Interviewer: The target is a thioredoxin family protein from Metallibacterium scheffleri, possibly one domain of it: MTLLDRRVGAVNMKVQLLVSKWCPTCPQAERIWTEAAHTVPMEFEILDVADRKGREVVSRLRIRTVPAVVVDDVLKMVGAQPLPDVLKLLGA

The starting design is a nanobody: QVQLQQSGGGLVQAGGSLRLSCAASGRNAGRLAIGWFRQAPGKEREFVGGIDAFVDFATYADSVRGRFTISRDDAKATVYLQMNSLKPEDTAVYYCATPKRDTYGSLDERELIWGQGTQVTVSS

How does it sit on the target?

Designer: It surrounds a target loop residue, Trp22, using its own Ala33, Phe37, Phe47, Thr59, Pro99, Leu107 and Leu112. In CDR2, Phe57 lies against target Val49 and Arg64 to Val66, while Asp102 in CDR3 forms a salt bridge with target Lys21. Numbering is sequential along each chain. All structures and binding effects here are computed predictions, not experimental measurements.

Interviewer: What does A97W do, at the base of CDR3?

Designer: The variant is predicted to bind more weakly than the start. Ala97 only grazes target Trp22, and with tryptophan there is no reliable binding pose. The rigid double ring may not fit.

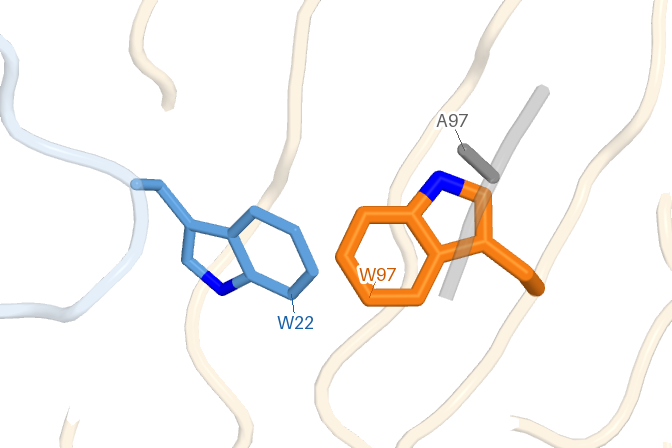
A97W beside target Trp22, with the old side chain gray, the new one orange and target residues blue. Throughout, dashed lines are the polar contacts of just the one model drawn; only those that persist from model to model count as bonds in the text.

Interviewer: And P99Y, further along CDR3?

Designer: Predicted binding is essentially unchanged, so proline stays. Tyrosine keeps proline's contact with target Trp22 and hydrogen-bonds to the Lys21 backbone. Elsewhere, binder Asp52 and Thr59 gain hydrogen bonds while Tyr104 and Gly105 lose theirs, so the changes may cancel.

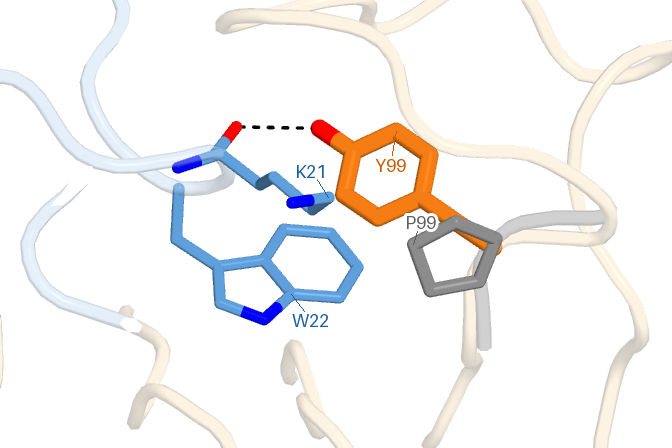
P99Y with target Lys21 and Trp22.

Interviewer: What about G50E and A53V in CDR2, with Y104L in CDR3?

Designer: Predicted binding is reduced. Gly50 and Ala53 lightly touch target Trp22 and Ala50 respectively, while Tyr104 contacts target Val19 and Ile46 and hydrogen-bonds to Glu30. The variant cannot be placed reliably, and no single edit can be blamed.

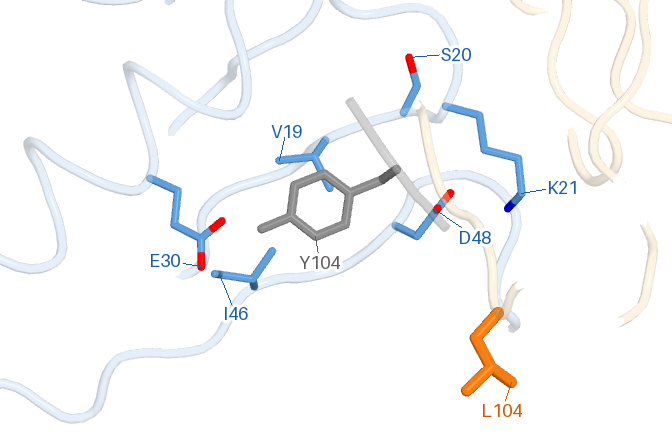
Y104L laid onto the earlier pose, near target Val19, Glu30 and Ile46.

Interviewer: How do F57Q, A97L and T103Y fare together?

Designer: This variant is predicted to bind more weakly. It replaces the well-packed Phe57 ring and enlarges two CDR3 residues that skim target Trp22 and Lys21. No dependable pose emerges to separate those effects.

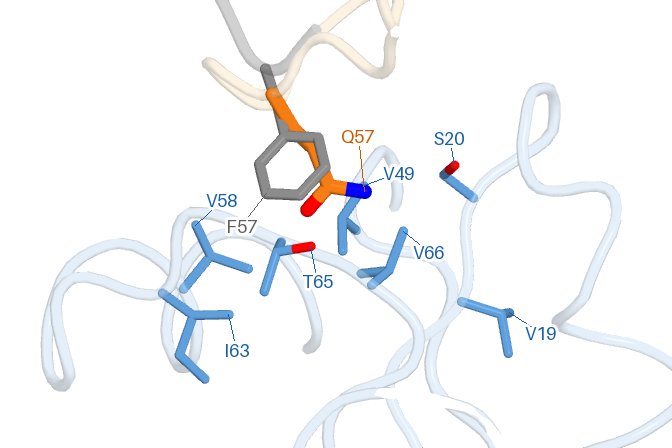
F57Q laid onto the earlier pose, near target Val49, Thr65 and Val66.

Interviewer: And F57P alone?

Designer: Predicted binding is reduced, and the placement is uncertain. Proline probably cannot cover target Val49 and Val66 as phenylalanine does, and it also constrains the backbone.

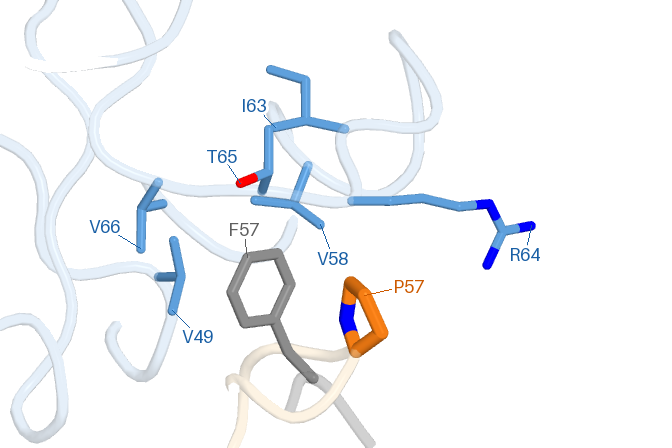
F57P laid onto the earlier pose, facing target Val49 and Ile63 to Val66.

Interviewer: What about F57S?

Designer: It is also predicted to bind more weakly, with no settled pose. Small, polar serine lacks proline's constraint, which suggests that losing the ring's packing is itself costly.

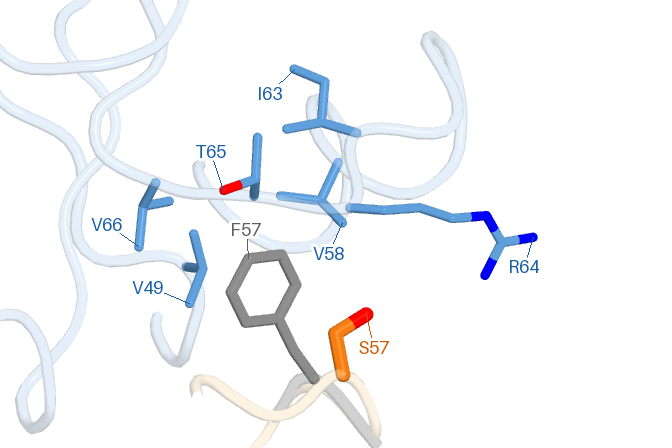
F57S laid onto the earlier pose, near target Val49, Arg64 and Val66.

Interviewer: What happens with G35L in CDR1?

Designer: Predicted binding is reduced. Gly35 sits just within reach of target Trp22, and the leucine variant has no convincing placement. Having no side chain here may leave room for the target's ring.

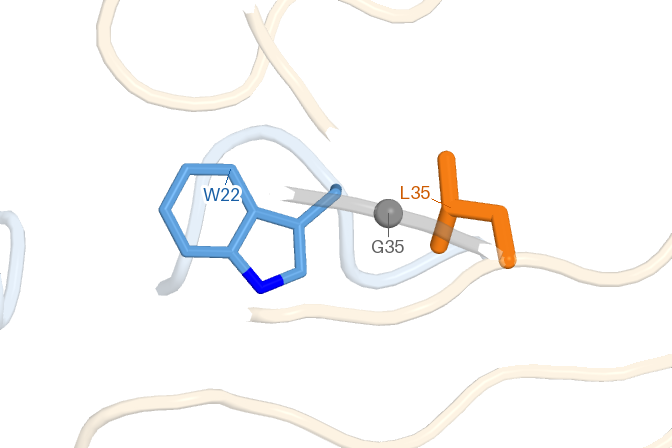
G35L beside target Trp22.

Interviewer: And A97K, Y104F and L112Y, all in CDR3?

Designer: Predicted binding is about the same, so the start remains the current lead. Lys97 rests against target Trp22 more fully than alanine does, but positions 104 and 112 lose steady contact, and binder Asp102 loses its salt bridge. The flexible lysine might offset those losses, though no variant isolates it.

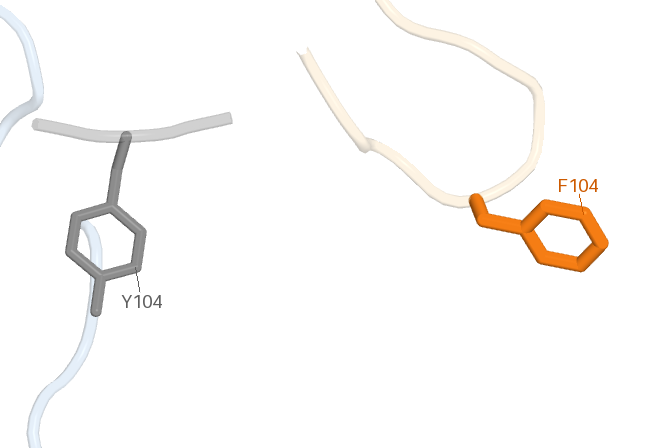
Y104F with the old binder laid onto the new pose and no target residue near enough to draw.

Interviewer: What does F57Y do?

Designer: The variant is predicted to bind more weakly and yields no trustworthy pose. Tyrosine adds just a hydroxyl, which may be hard to accommodate against the nonpolar target Val49 and Val66.

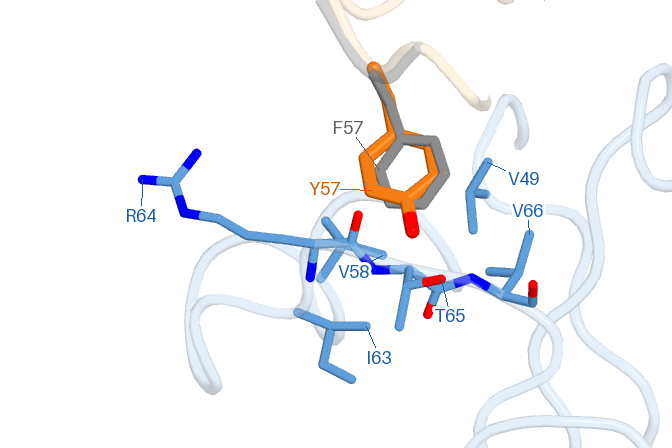
F57Y among target Val49, Val58 and Ile63 to Val66.

Interviewer: And L112W?

Designer: Predicted binding is reduced. Leu112 lies against target Trp22, whereas tryptophan leaves the complex unresolved. Crowding by the larger ring is a plausible reason.

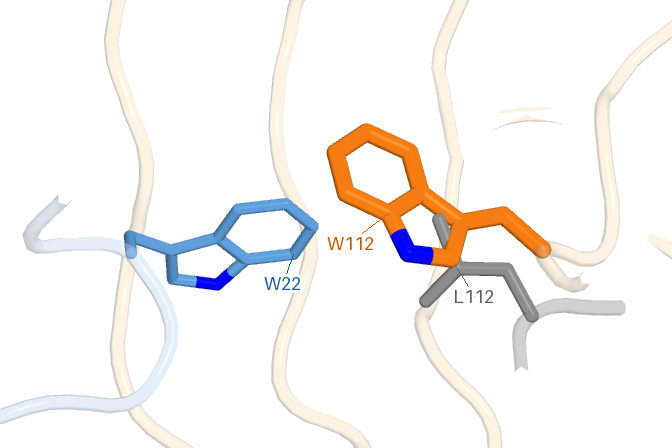
L112W beside target Trp22.

Interviewer: What about A33S in CDR1?

Designer: It is predicted to bind much more tightly and becomes the current lead. Alanine simply touches target Trp22, while serine hydrogen-bonds to it. Binder Asp52 also gains a hydrogen bond to target Ser20, though binder Val55 leaves target Arg55. Serine seems to supply a polar partner with very little added bulk.

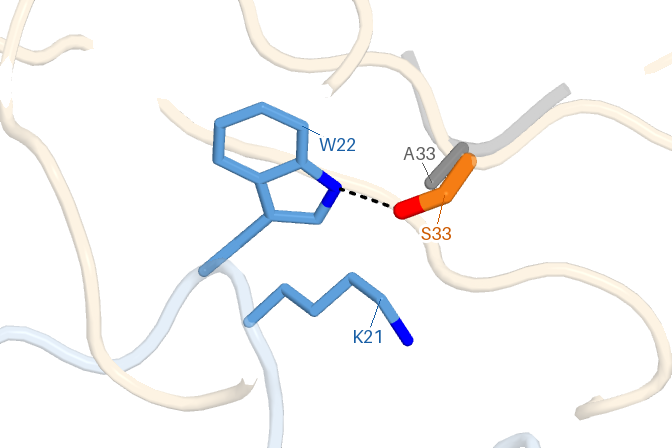
A33S with target Lys21 and Trp22.

Interviewer: What does S33F do to that lead?

Designer: Predicted binding is greatly reduced, with no reliable pose. Phenylalanine cannot make serine's hydrogen bond to target Trp22 and is probably too large for a site that accepts alanine and serine.

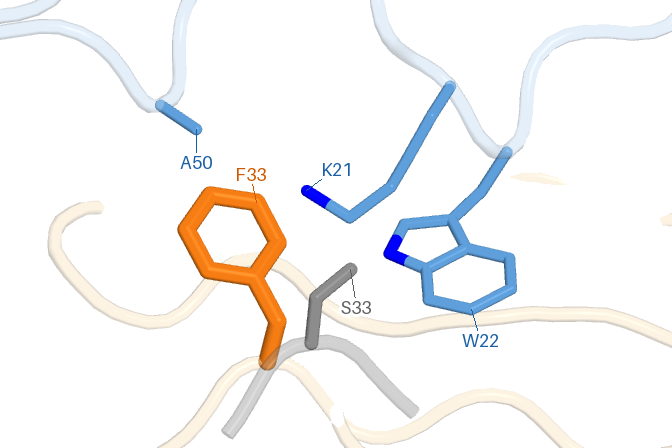
S33F with target Lys21, Trp22 and Ala50.

Interviewer: And G35R?

Designer: That variant is predicted to bind far more weakly. Glycine's slight contact with target Trp22 gives way to an uncertain placement. Since both nonpolar leucine and charged arginine fare poorly, size is the likely problem.

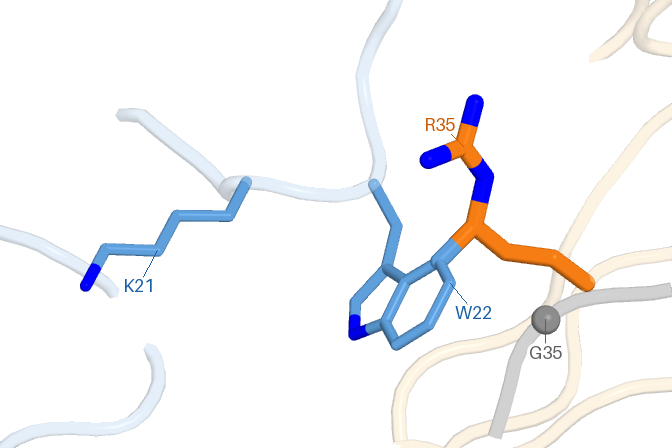
G35R with target Lys21 and Trp22.

Interviewer: How about R101K, D108R and R110L in CDR3?

Designer: Predicted binding is improved, and all three join Ser33 in the current lead. None of the old residues contacts the target steadily, and of the new ones only Leu110 does, against target Lys21 and Trp22. Binder Asp52 gains a salt bridge to target Lys21, and binder Thr59 and Tyr104 reach target Cys23 and Ser20. However, Ser33's hydrogen bond and Leu112's contact are lost. Leucine's nonpolar packing may help, but the credit belongs to the set.

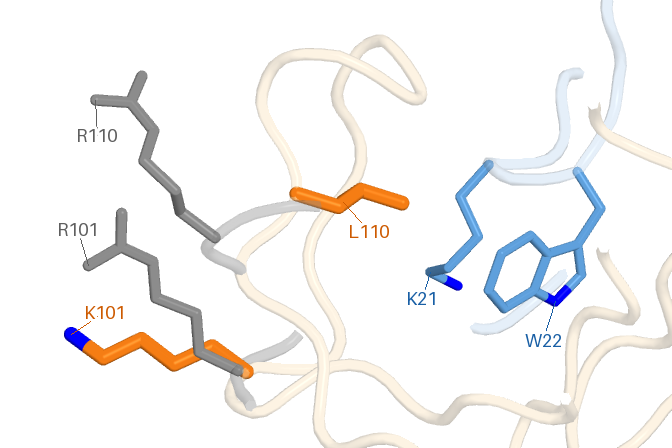
R110L and R101K near target Lys21 and Trp22, with the old binder laid onto the new pose.

Interviewer: What does F57T do here?

Designer: Predicted binding falls sharply. Phe57 spans target Arg64, Thr65 and Val66, and the threonine variant has no clear placement. Its short branch probably cannot cover that stretch.

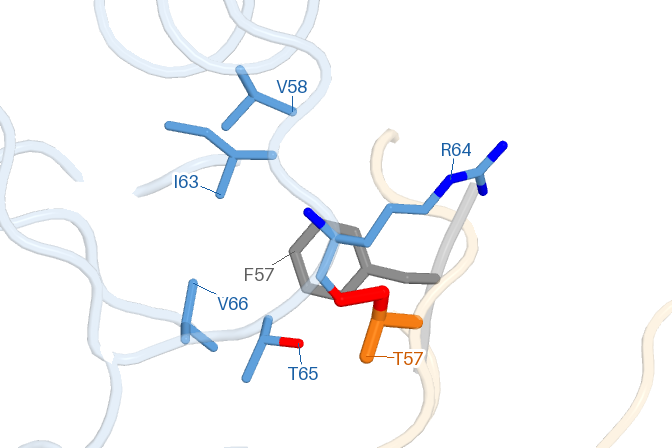
F57T facing target Val58 and Ile63 to Val66.

Interviewer: And D56S, next door in CDR2?

Designer: It is predicted to bind more weakly. In the current lead, Asp56 forms a salt bridge with target Arg64, which neutral serine hardly reaches. Binder Tyr104 also loses contacts with target Lys21 and Asp48, although binder Leu112 regains target Trp22. The lost charge pair is probably part of the cost.

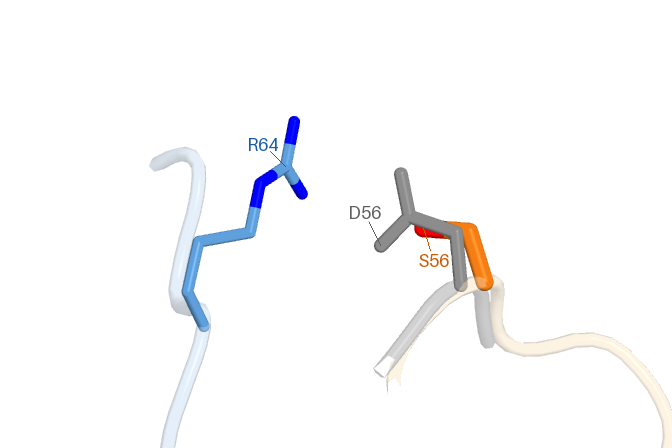
D56S beside target Arg64.

Interviewer: What about Y104S?

Designer: The variant is predicted to bind more tightly and becomes the current lead. Tyrosine lies along target Val19 to Lys21 and Asp48, with a backbone hydrogen bond to Asp48. Serine still touches Asp48 and hydrogen-bonds to target Asp51, while binder Ser33 recovers its bond to target Trp22. A short hydroxyl side chain may suit this acidic patch.

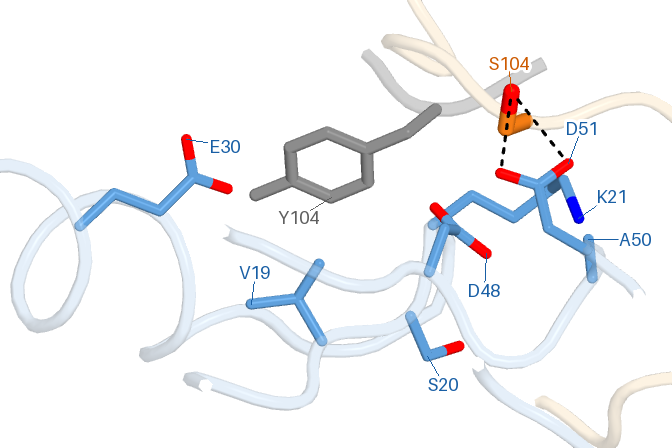
Y104S near target Val19, Lys21, Asp48 and Asp51.

Interviewer: And F57W?

Designer: Predicted binding is reduced, so phenylalanine stays. Tryptophan keeps the contacts with target Arg64 to Val66, reaches Val49 and hydrogen-bonds to the Ile63 backbone. Yet binder Thr59, Asp102 and Ser104 lose interactions with target Cys23, Lys21 and Asp51 respectively. The larger ring may gain locally by shifting the rest of the interface.

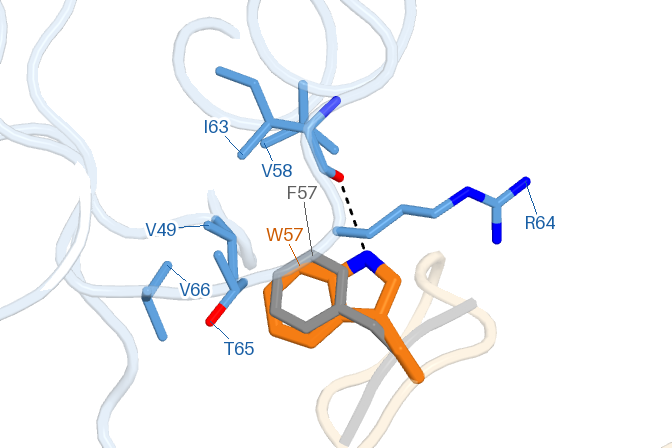
F57W among target Val49, Val58 and Ile63 to Val66.

Interviewer: Which design is best overall?

Designer: The one carrying A33S, R101K, Y104S, D108R and R110L, which has a confidently modelled interface and is predicted to bind far more tightly than the start: QVQLQQSGGGLVQAGGSLRLSCAASGRNAGRLSIGWFRQAPGKEREFVGGIDAFVDFATYADSVRGRFTISRDDAKATVYLQMNSLKPEDTAVYYCATPKKDTSGSLRELELIWGQGTQVTVSS

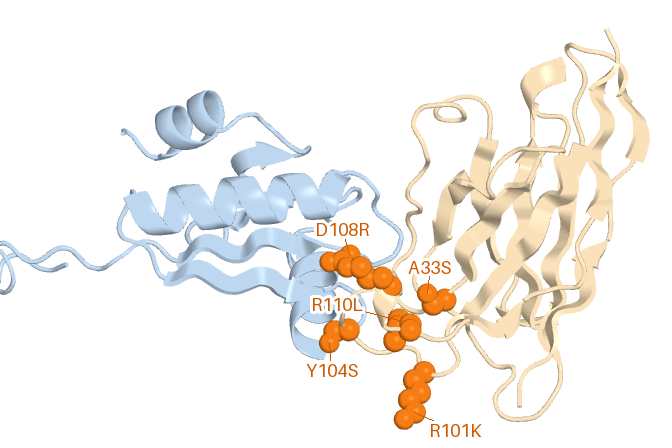
The final complex, with the target pale blue, the binder pale orange and side chains that differ from the start as orange spheres.

Interviewer: What does this target want from a binder?

Designer: The predictions favor a close enclosure for target Trp22, with nonpolar walls from binder Phe37, Phe47, Pro99 and Leu107, a small hydrogen-bonding serine at 33, and glycine at 35. Against target Ile63 to Val66, they prefer phenylalanine at binder position 57 to every replacement tried, including other aromatics.

Around that core, they favor acidic binder residues at 52 and 102 for target Lys21, aspartate at 56 near target Arg64, and serine at 104 for target Asp51. Binder Leu110 is favored together with Lys101 and Arg108. They argue against bulk at binder positions 33 and 35, tryptophan at 97 or 112, and gaining contacts at one position while losing them across the interface.